The target is muconolactone Delta-isomerase.

Target sequence: MREFLVEITTTIPEGTDPAVVDERRAAEAVRARELAAAGHLVRLWRPVGELRSIGLWRASDEAALREEVLGTLPLRAWMTHVVTPVESHPNDPGRPASAQ

Starting minibinder: QSFYFNEEEYTAEETLAIYRGYASVFLEVLEEKEENGEDPESAINFYARALAILLAAYIRLASR

Modelled complex:
Amino acid sequence: MREFLVEITTTIPEGTDPAVVDERRAAEAVRARELAAAGHLVRLWRPVGELRSIGLWRASDEAALREEVLGTLPLRAWMTHVVTPVESHPNDPGRPASAQ
Amino acid sequence: QSFYFNEEEYTAEETLAIYRGYASVFLEVLEEKEENGEDPESAINFYARALAILLAAYIRLASR
């Protein structure tokens, strides 16, 4: 699978029923766990002092990432994404020696 | 695409909230696909299965 650095900003529309927001967030947490178990969500961070997320994601290609992975997130309609395809840098300490 | 839910980690009330969250997303996705002229089949397959699993879990938890 290919790897992607994904930055997600979630913006709740003004006037959205708080109960709907809570229900979507509860569903989001369940979906995120499933995507992690399936190998699609590898790491997820929050920049210190910010409410957006940065994550390492895996999918067969960017279209699959957007449509079949990110597109299944319960908060999807309230999200914007910045997707950067990534690969191991030669100096990545996690890079397998056989790949160099 | 699969959906897996470990009901042992949740209360009946929490499971119902998760169900409602997925149900509202499903309706949203169906509306978007209709507006865009897109085929809803894969979305129907995913969300119908997810909702069925969540509903069954809720019924089991609520009956305890």
């Amino acid at each position: 699978m290919r790897e992607f650095l994904v930055e997600i900003t979630t913006t709740i529309p003004e006037g959205t029923d708080p109960a709907v927001v809570d229900e979507r967030r509860a569903a989001e947490a369940v979906r995120a766990r499933e995507l992690a178990a399936a190998g699609h969500l590898v790491r997820l961070w929050r920049p210190v002092g910010e409410l957006r997320s940065i994550g390492l994601w895996r999918a067969s290609d960017e279209a699959a990432l957007r449509e079949e992975v990110l597109g299944t997130l319960p908060l999807r309609a309230w999200m914007t994404h910045v997707v950067t395809p990534v690969e191991s840098h030669p100096n990545d300490p996690g890079r397998p020696a056989s790949a160099q | 695409q699969s959906f897996y839910f470990n009901e042992e980690e949740y209360t009946a009330e929490e499971t119902l909230a998760i169900y409602r969250g997925y149900a509202s997303v499903f309706l949203e996705v169906l509306e978007e696909k209709e507006e865009n002229g897109e085929d809803p089949e894969s979305a129907i397959n995913f969300y119908a299965r997810a909702l069925a699993i969540l509903l069954a879990a809720y019924i089991r938890l609520a009956s305890r």

All structures and binding effects here were inferred by computation, and none was observed experimentally.

Aspartate in place of the binder's Glu9 was expected to weaken binding sharply relative to the starting design, which served as the initial reference. Glu9, in a loop, had formed a salt bridge with the target's Arg33, and the variant could not be placed reliably on the target. Aspartate keeps the charge but is one carbon shorter, so it may have lacked the reach.

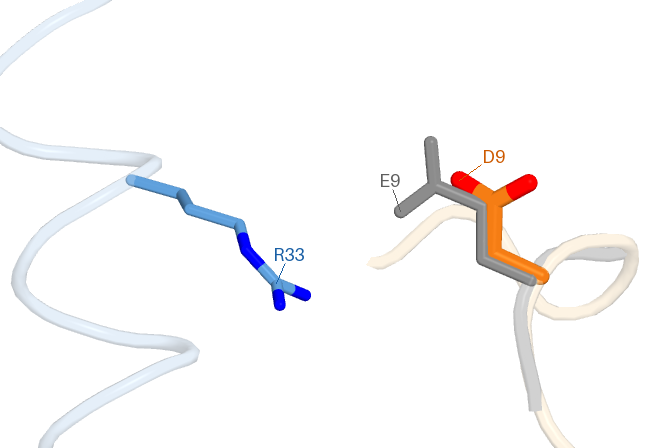
Aspartate in place of Glu9 beside the target's Arg33, with the old side chain gray, the new one orange and target residues blue. Dashes in these pictures mark polar contacts in a single prediction; a bond that most other predictions lack is treated as absent in the text.

For serine in place of Val25 together with isoleucine in place of Val29, both in the binder's first helix, the predicted outcome was a large loss against the reference. Val25 had rested against the target's Arg24 and Pro74, and Val29 against its Arg76. No dependable complex emerged. Small, polar serine could have given up useful nonpolar contact, though this variant could not separate the mutations.

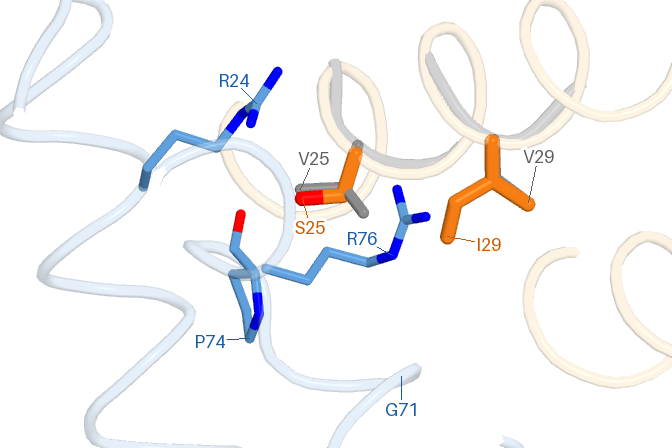
Serine in place of Val25 and isoleucine in place of Val29, with the target's Arg24, Pro74 and Arg76.

Here's the takeaway for phenylalanine in place of Tyr4 plus leucine in place of Ala43: modelled binding improved. The binder's residue 4 kept its backbone hydrogen bond to the target's Glu34. In the second helix, where alanine had made no lasting contact, leucine reached the target's Thr72 and Arg76. The binder's Tyr47 also gained a hydrogen bond to the Thr72 backbone, while its Val29 eased away from Arg76. Leucine plausibly filled a gap, but either mutation could have contributed. Both went into the new reference.

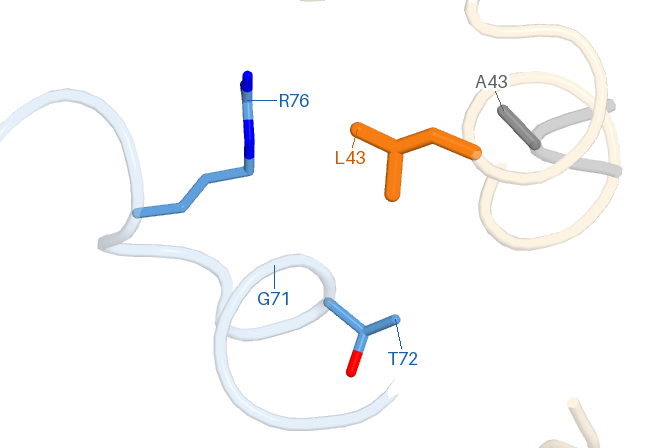
Leucine in place of Ala43, with the target's Gly71, Thr72 and Arg76.

Arginine in place of Ser24, in the binder's first helix, probably impaired binding, by the prediction. Serine had hydrogen-bonded to the target's Arg24 through both backbone and side chain. The new arginine instead lay against the target's Val20 and formed a salt bridge with its Glu23. Elsewhere, the binder's Leu43 picked up the target's Gly71, and its Glu28 lost touch with the target's Ala77. The new contacts apparently did not repay the lost hydrogen bonds, and serine stayed.

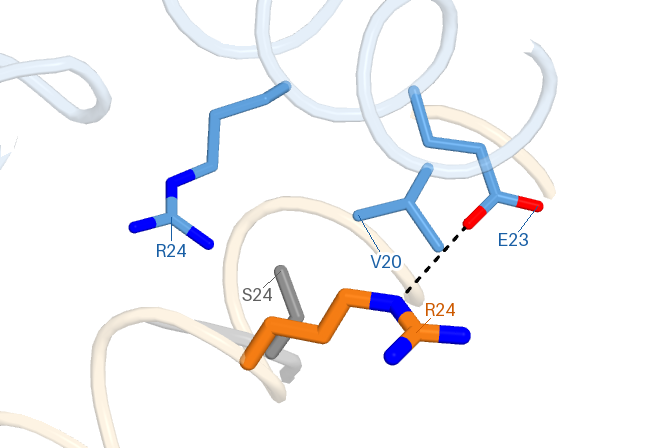
Arginine in place of Ser24, with the target's Val20, Glu23 and Arg24.

A variant with aspartate in place of Glu8 and valine in place of Leu43 should, as modelled, have bound far less tightly than the reference. Its position on the target was uncertain. The binder's Glu8, in a loop, had no steady partner, whereas Leu43 had leaned on the target's Thr72 and Arg76. Valine is shorter and less comfortable in a helix, making it the likelier culprit, though it was not tested alone.

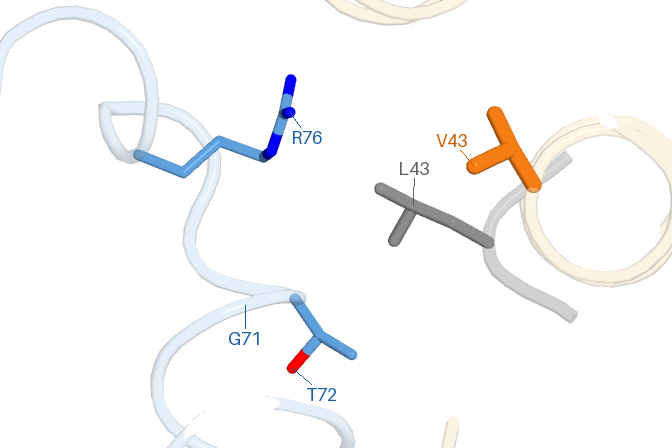
Valine in place of Leu43, with the target's Gly71, Thr72 and Arg76.

With tyrosine in place of the binder's Phe4, the computed binding outlook was strongly negative. This restored the starting residue while keeping Leu43, and no convincing complex formed. Phenylalanine therefore seemed to matter in the earlier paired gain. The contacts did not explain why, since both residues had made the same backbone hydrogen bond to the target's Glu34.

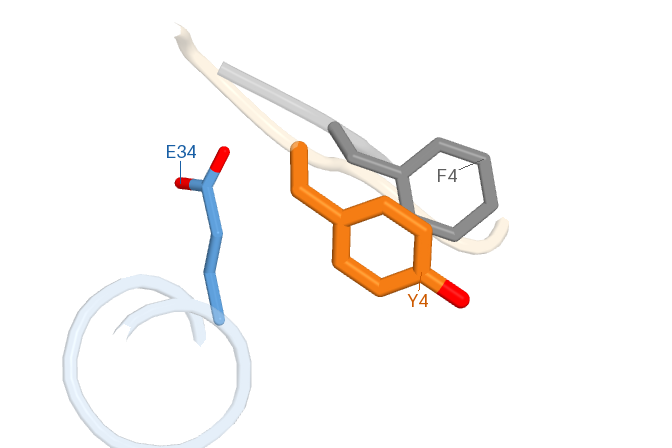
Tyrosine in place of Phe4, beside the target's Glu34.

Glycine in place of Tyr22, in the binder's first helix, was expected to weaken binding greatly. Tyrosine had covered the target's Ala27 and Pro74 and hydrogen-bonded to the Ala27 backbone, while the variant found no well-defined placement. Glycine has no side chain to cover that nonpolar patch, and its flexibility may also have loosened the helix.

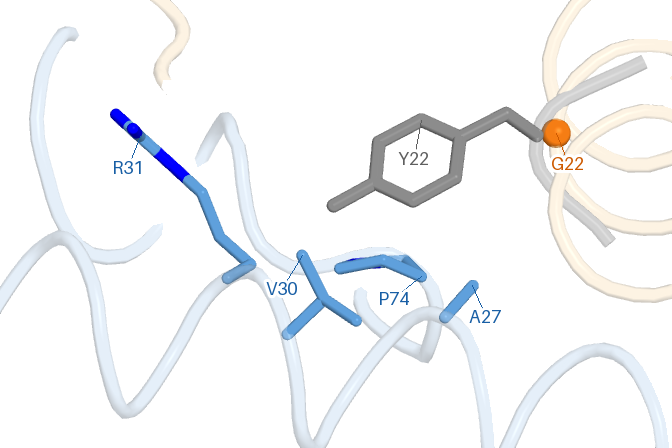
Glycine in place of Tyr22, with the target's Ala27, Val30, Arg31 and Pro74.

The predicted outcome for glutamate in place of the binder's Leu43, measured against the reference, was a heavy loss. A negative charge near the target's Arg76 might look attractive, but the model offered no trustworthy complex. Leucine had made nonpolar contact with that arginine and with Thr72, and tucking a carboxylate into the same space may have cost too much in lost hydration.

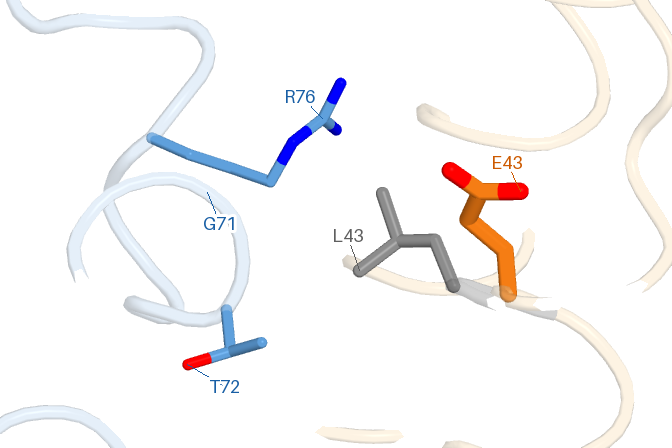
Glutamate in place of Leu43, with the target's Gly71, Thr72 and Arg76.

The takeaway for threonine in place of the binder's Val25 was that predicted binding deteriorated badly. Valine had sat against the target's Arg24 and Pro74, but threonine only grazed its Leu73, Pro74 and Arg76. The binder's Phe3 also lost contact with the target's Val30, its Leu43 with Thr72, and its Tyr22 no longer hydrogen-bonded to Ala27. Threonine is nearly valine's shape, with a hydroxyl replacing a methyl, so polarity was the likely problem, consistent with the earlier serine variant.

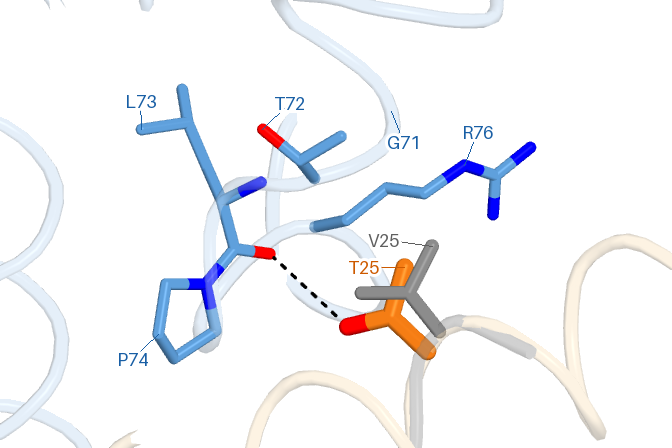
Threonine in place of Val25, with the target's Leu73, Pro74 and Arg76.

Methionine in place of the binder's Phe3 probably impaired binding severely, according to the model. This loop phenylalanine had pressed against the target's Val30 and Glu34, with a backbone hydrogen bond to the latter. The variant's binding mode was unresolved. Methionine is also hydrophobic, but its flexible chain may have been a poor substitute for a broad, rigid ring.

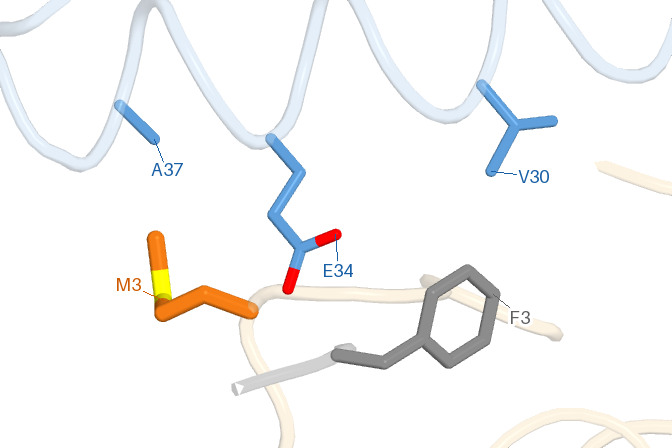
Methionine in place of Phe3, with the target's Val30, Glu34 and Ala37.

The variant with isoleucine in place of the binder's Val29 should have bound more tightly than the reference, by the computation, and it became the new reference. Both residues merely brushed the target's Arg76, and the binder's Gln1 and Glu28 lost contact with the target's Glu68 and Ala77, respectively. The contacts thus did not account for the gain, although isoleucine does suit helices better than valine. The result also pointed to serine at position 25 as the trouble in the earlier pair.

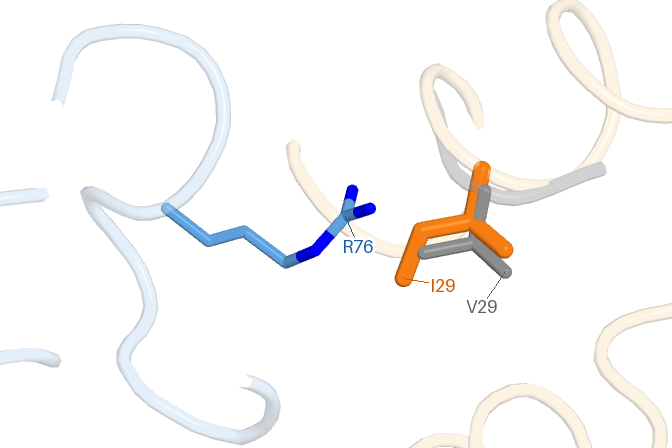
Isoleucine in place of Val29, beside the target's Arg76.

For phenylalanine in place of Tyr47, in the binder's second helix, the modelled binding outlook was very poor. Tyrosine had lain against the target's Thr72 and hydrogen-bonded to its backbone, and the variant could not be positioned with confidence. Only the hydroxyl was removed, suggesting that this hydrogen bond helped hold the helix in place.

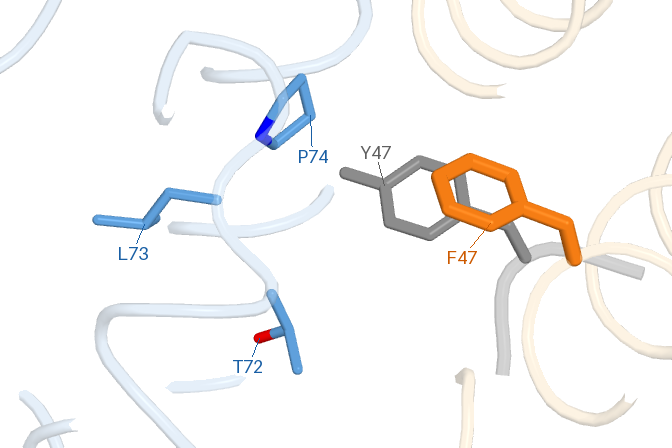
Phenylalanine in place of Tyr47, with the target's Thr72, Leu73 and Pro74.

Serine in place of Arg20, in the binder's first helix, was expected to weaken binding. Both side chains touched the target's Glu23, but in the variant the binder's Leu43 lost contact with the target's Arg76. The reference showed no salt bridge to Glu23, although the starting design had. A long, positive side chain may still have suited this acidic neighbor better.

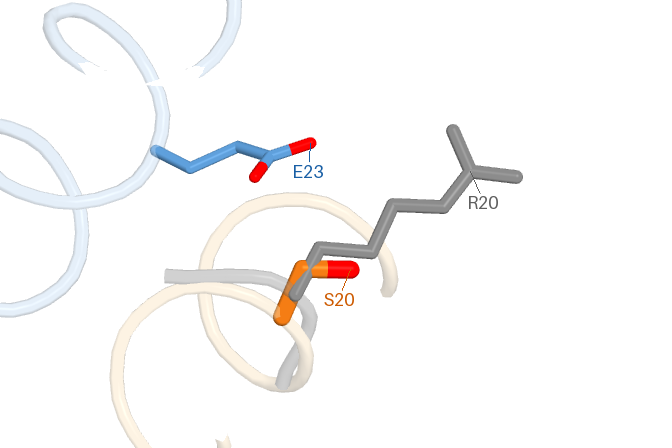
Serine in place of Arg20, beside the target's Glu23.

For isoleucine in place of Val25 combined with arginine in place of Glu28, the computed outcome was a major loss relative to the reference, with no reliable complex. The binder's Val25 had fitted against the target's Arg24 and Pro74, and its Glu28 had formed a salt bridge with the same arginine. Reversing the charge probably brought repulsion, and isoleucine may have crowded the site, but their shares could not be separated.

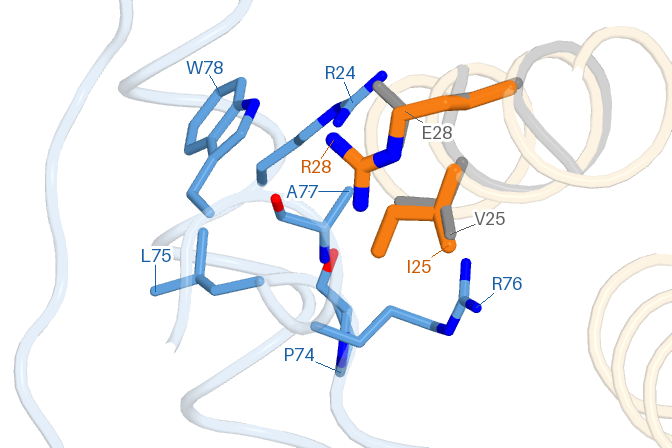
Isoleucine in place of Val25 and arginine in place of Glu28, with the target's Arg24, Pro74 and Arg76.

Here's the takeaway for glutamate in place of the binder's Gly37: predicted binding fell steeply. Neither residue made steady contact with the target, so the interface offered no explanation. Gly37 sat in the loop between the helices, where the turn may have needed backbone angles that glycine adopts most easily.

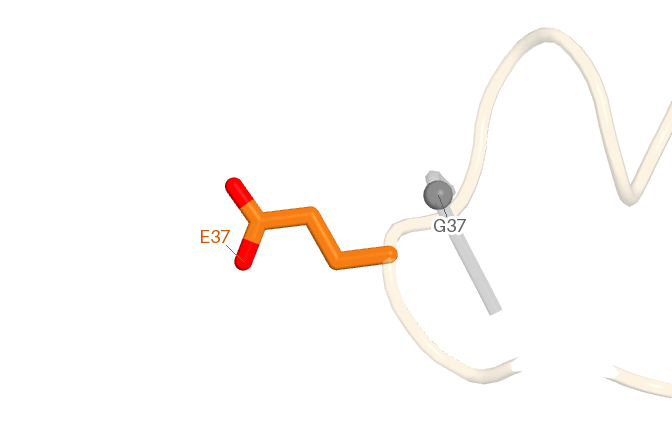
Glutamate in place of Gly37, with no target residue close enough to draw.

Tyrosine in place of the binder's Phe4, now alongside Ile29, probably impaired modelled binding by a wide margin. In this reference, Phe4 both rested against the target's Glu34 and made its backbone hydrogen bond there. The variant again lacked a credible placement. The hydroxyl may have been awkward once Leu43 was present, though the starting design had accommodated it.

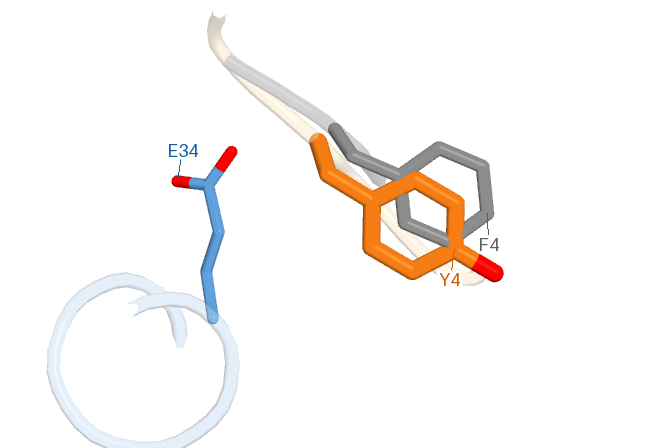
Tyrosine in place of Phe4, with the target's Glu34.

With phenylalanine in place of the binder's Tyr22, the variant should have bound more tightly than the reference, as predicted, and the mutation was kept. The ring still covered the target's Ala27 and Pro74, but the hydrogen bond to the Ala27 backbone was gone. Together with the glycine result, this suggested that the ring did the useful work, and that the hydroxyl's bond did not repay the cost of shedding water.

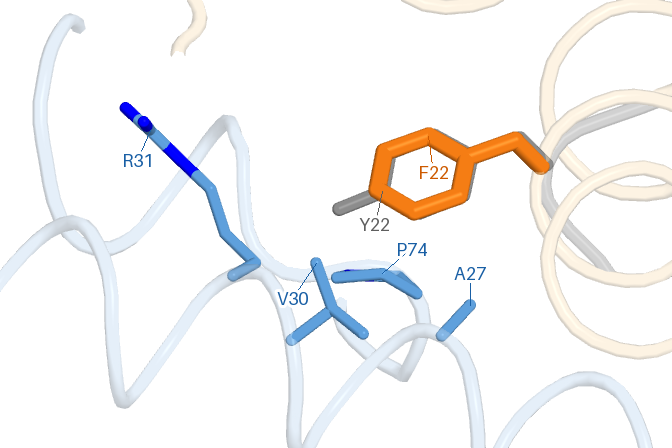
Phenylalanine in place of Tyr22, with the target's Ala27, Val30, Arg31 and Pro74.

That variant was the best overall, with a confidently modelled interface and far better predicted binding than the start. It carried Phe4, Phe22, Ile29 and Leu43.

Final sequence: QSFFFNEEEYTAEETLAIYRGFASVFLEILEEKEENGEDPESLINFYARALAILLAAYIRLASR

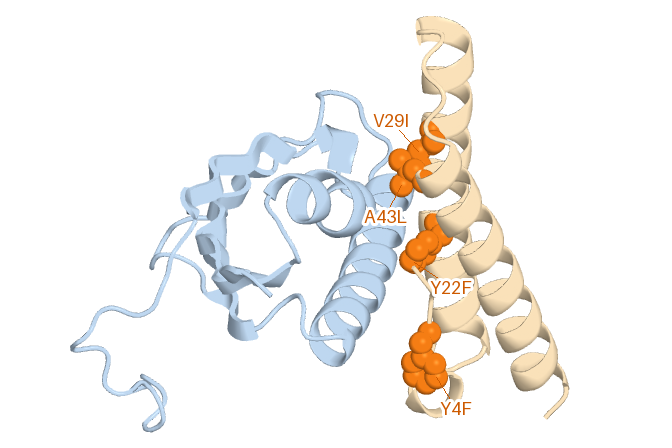
The final complex, with the target pale blue, the binder pale orange and side chains that differ from the start as orange spheres.

For this target, the predictions favored nonpolar binder side chains of the right shape: Phe3 and Phe4 by the target's Val30 and Glu34, Phe22 and Val25 around its Pro74, and Leu43 against its Thr72 and Arg76. Isoleucine was also preferred at the binder's peripheral position 29. The binder's Phe5, Tyr10, Ile18 and Phe46 added contact, and its Glu32 a salt bridge, but these went untested.

Among polar binder residues, the predictions favored Glu9 facing the target's Arg33, Ser24 and probably Glu28 facing its Arg24, Arg20 beside its Glu23, and Tyr47 bonded to its Thr72 backbone. They argued against shortening the binder's Glu9, putting polar groups at positions 25 or 43, removing the rings at 3 or 22, and replacing Gly37 with glutamate. Aromatic hydroxyls had to be judged site by site: the models favored one at position 47 and none at 4 or 22.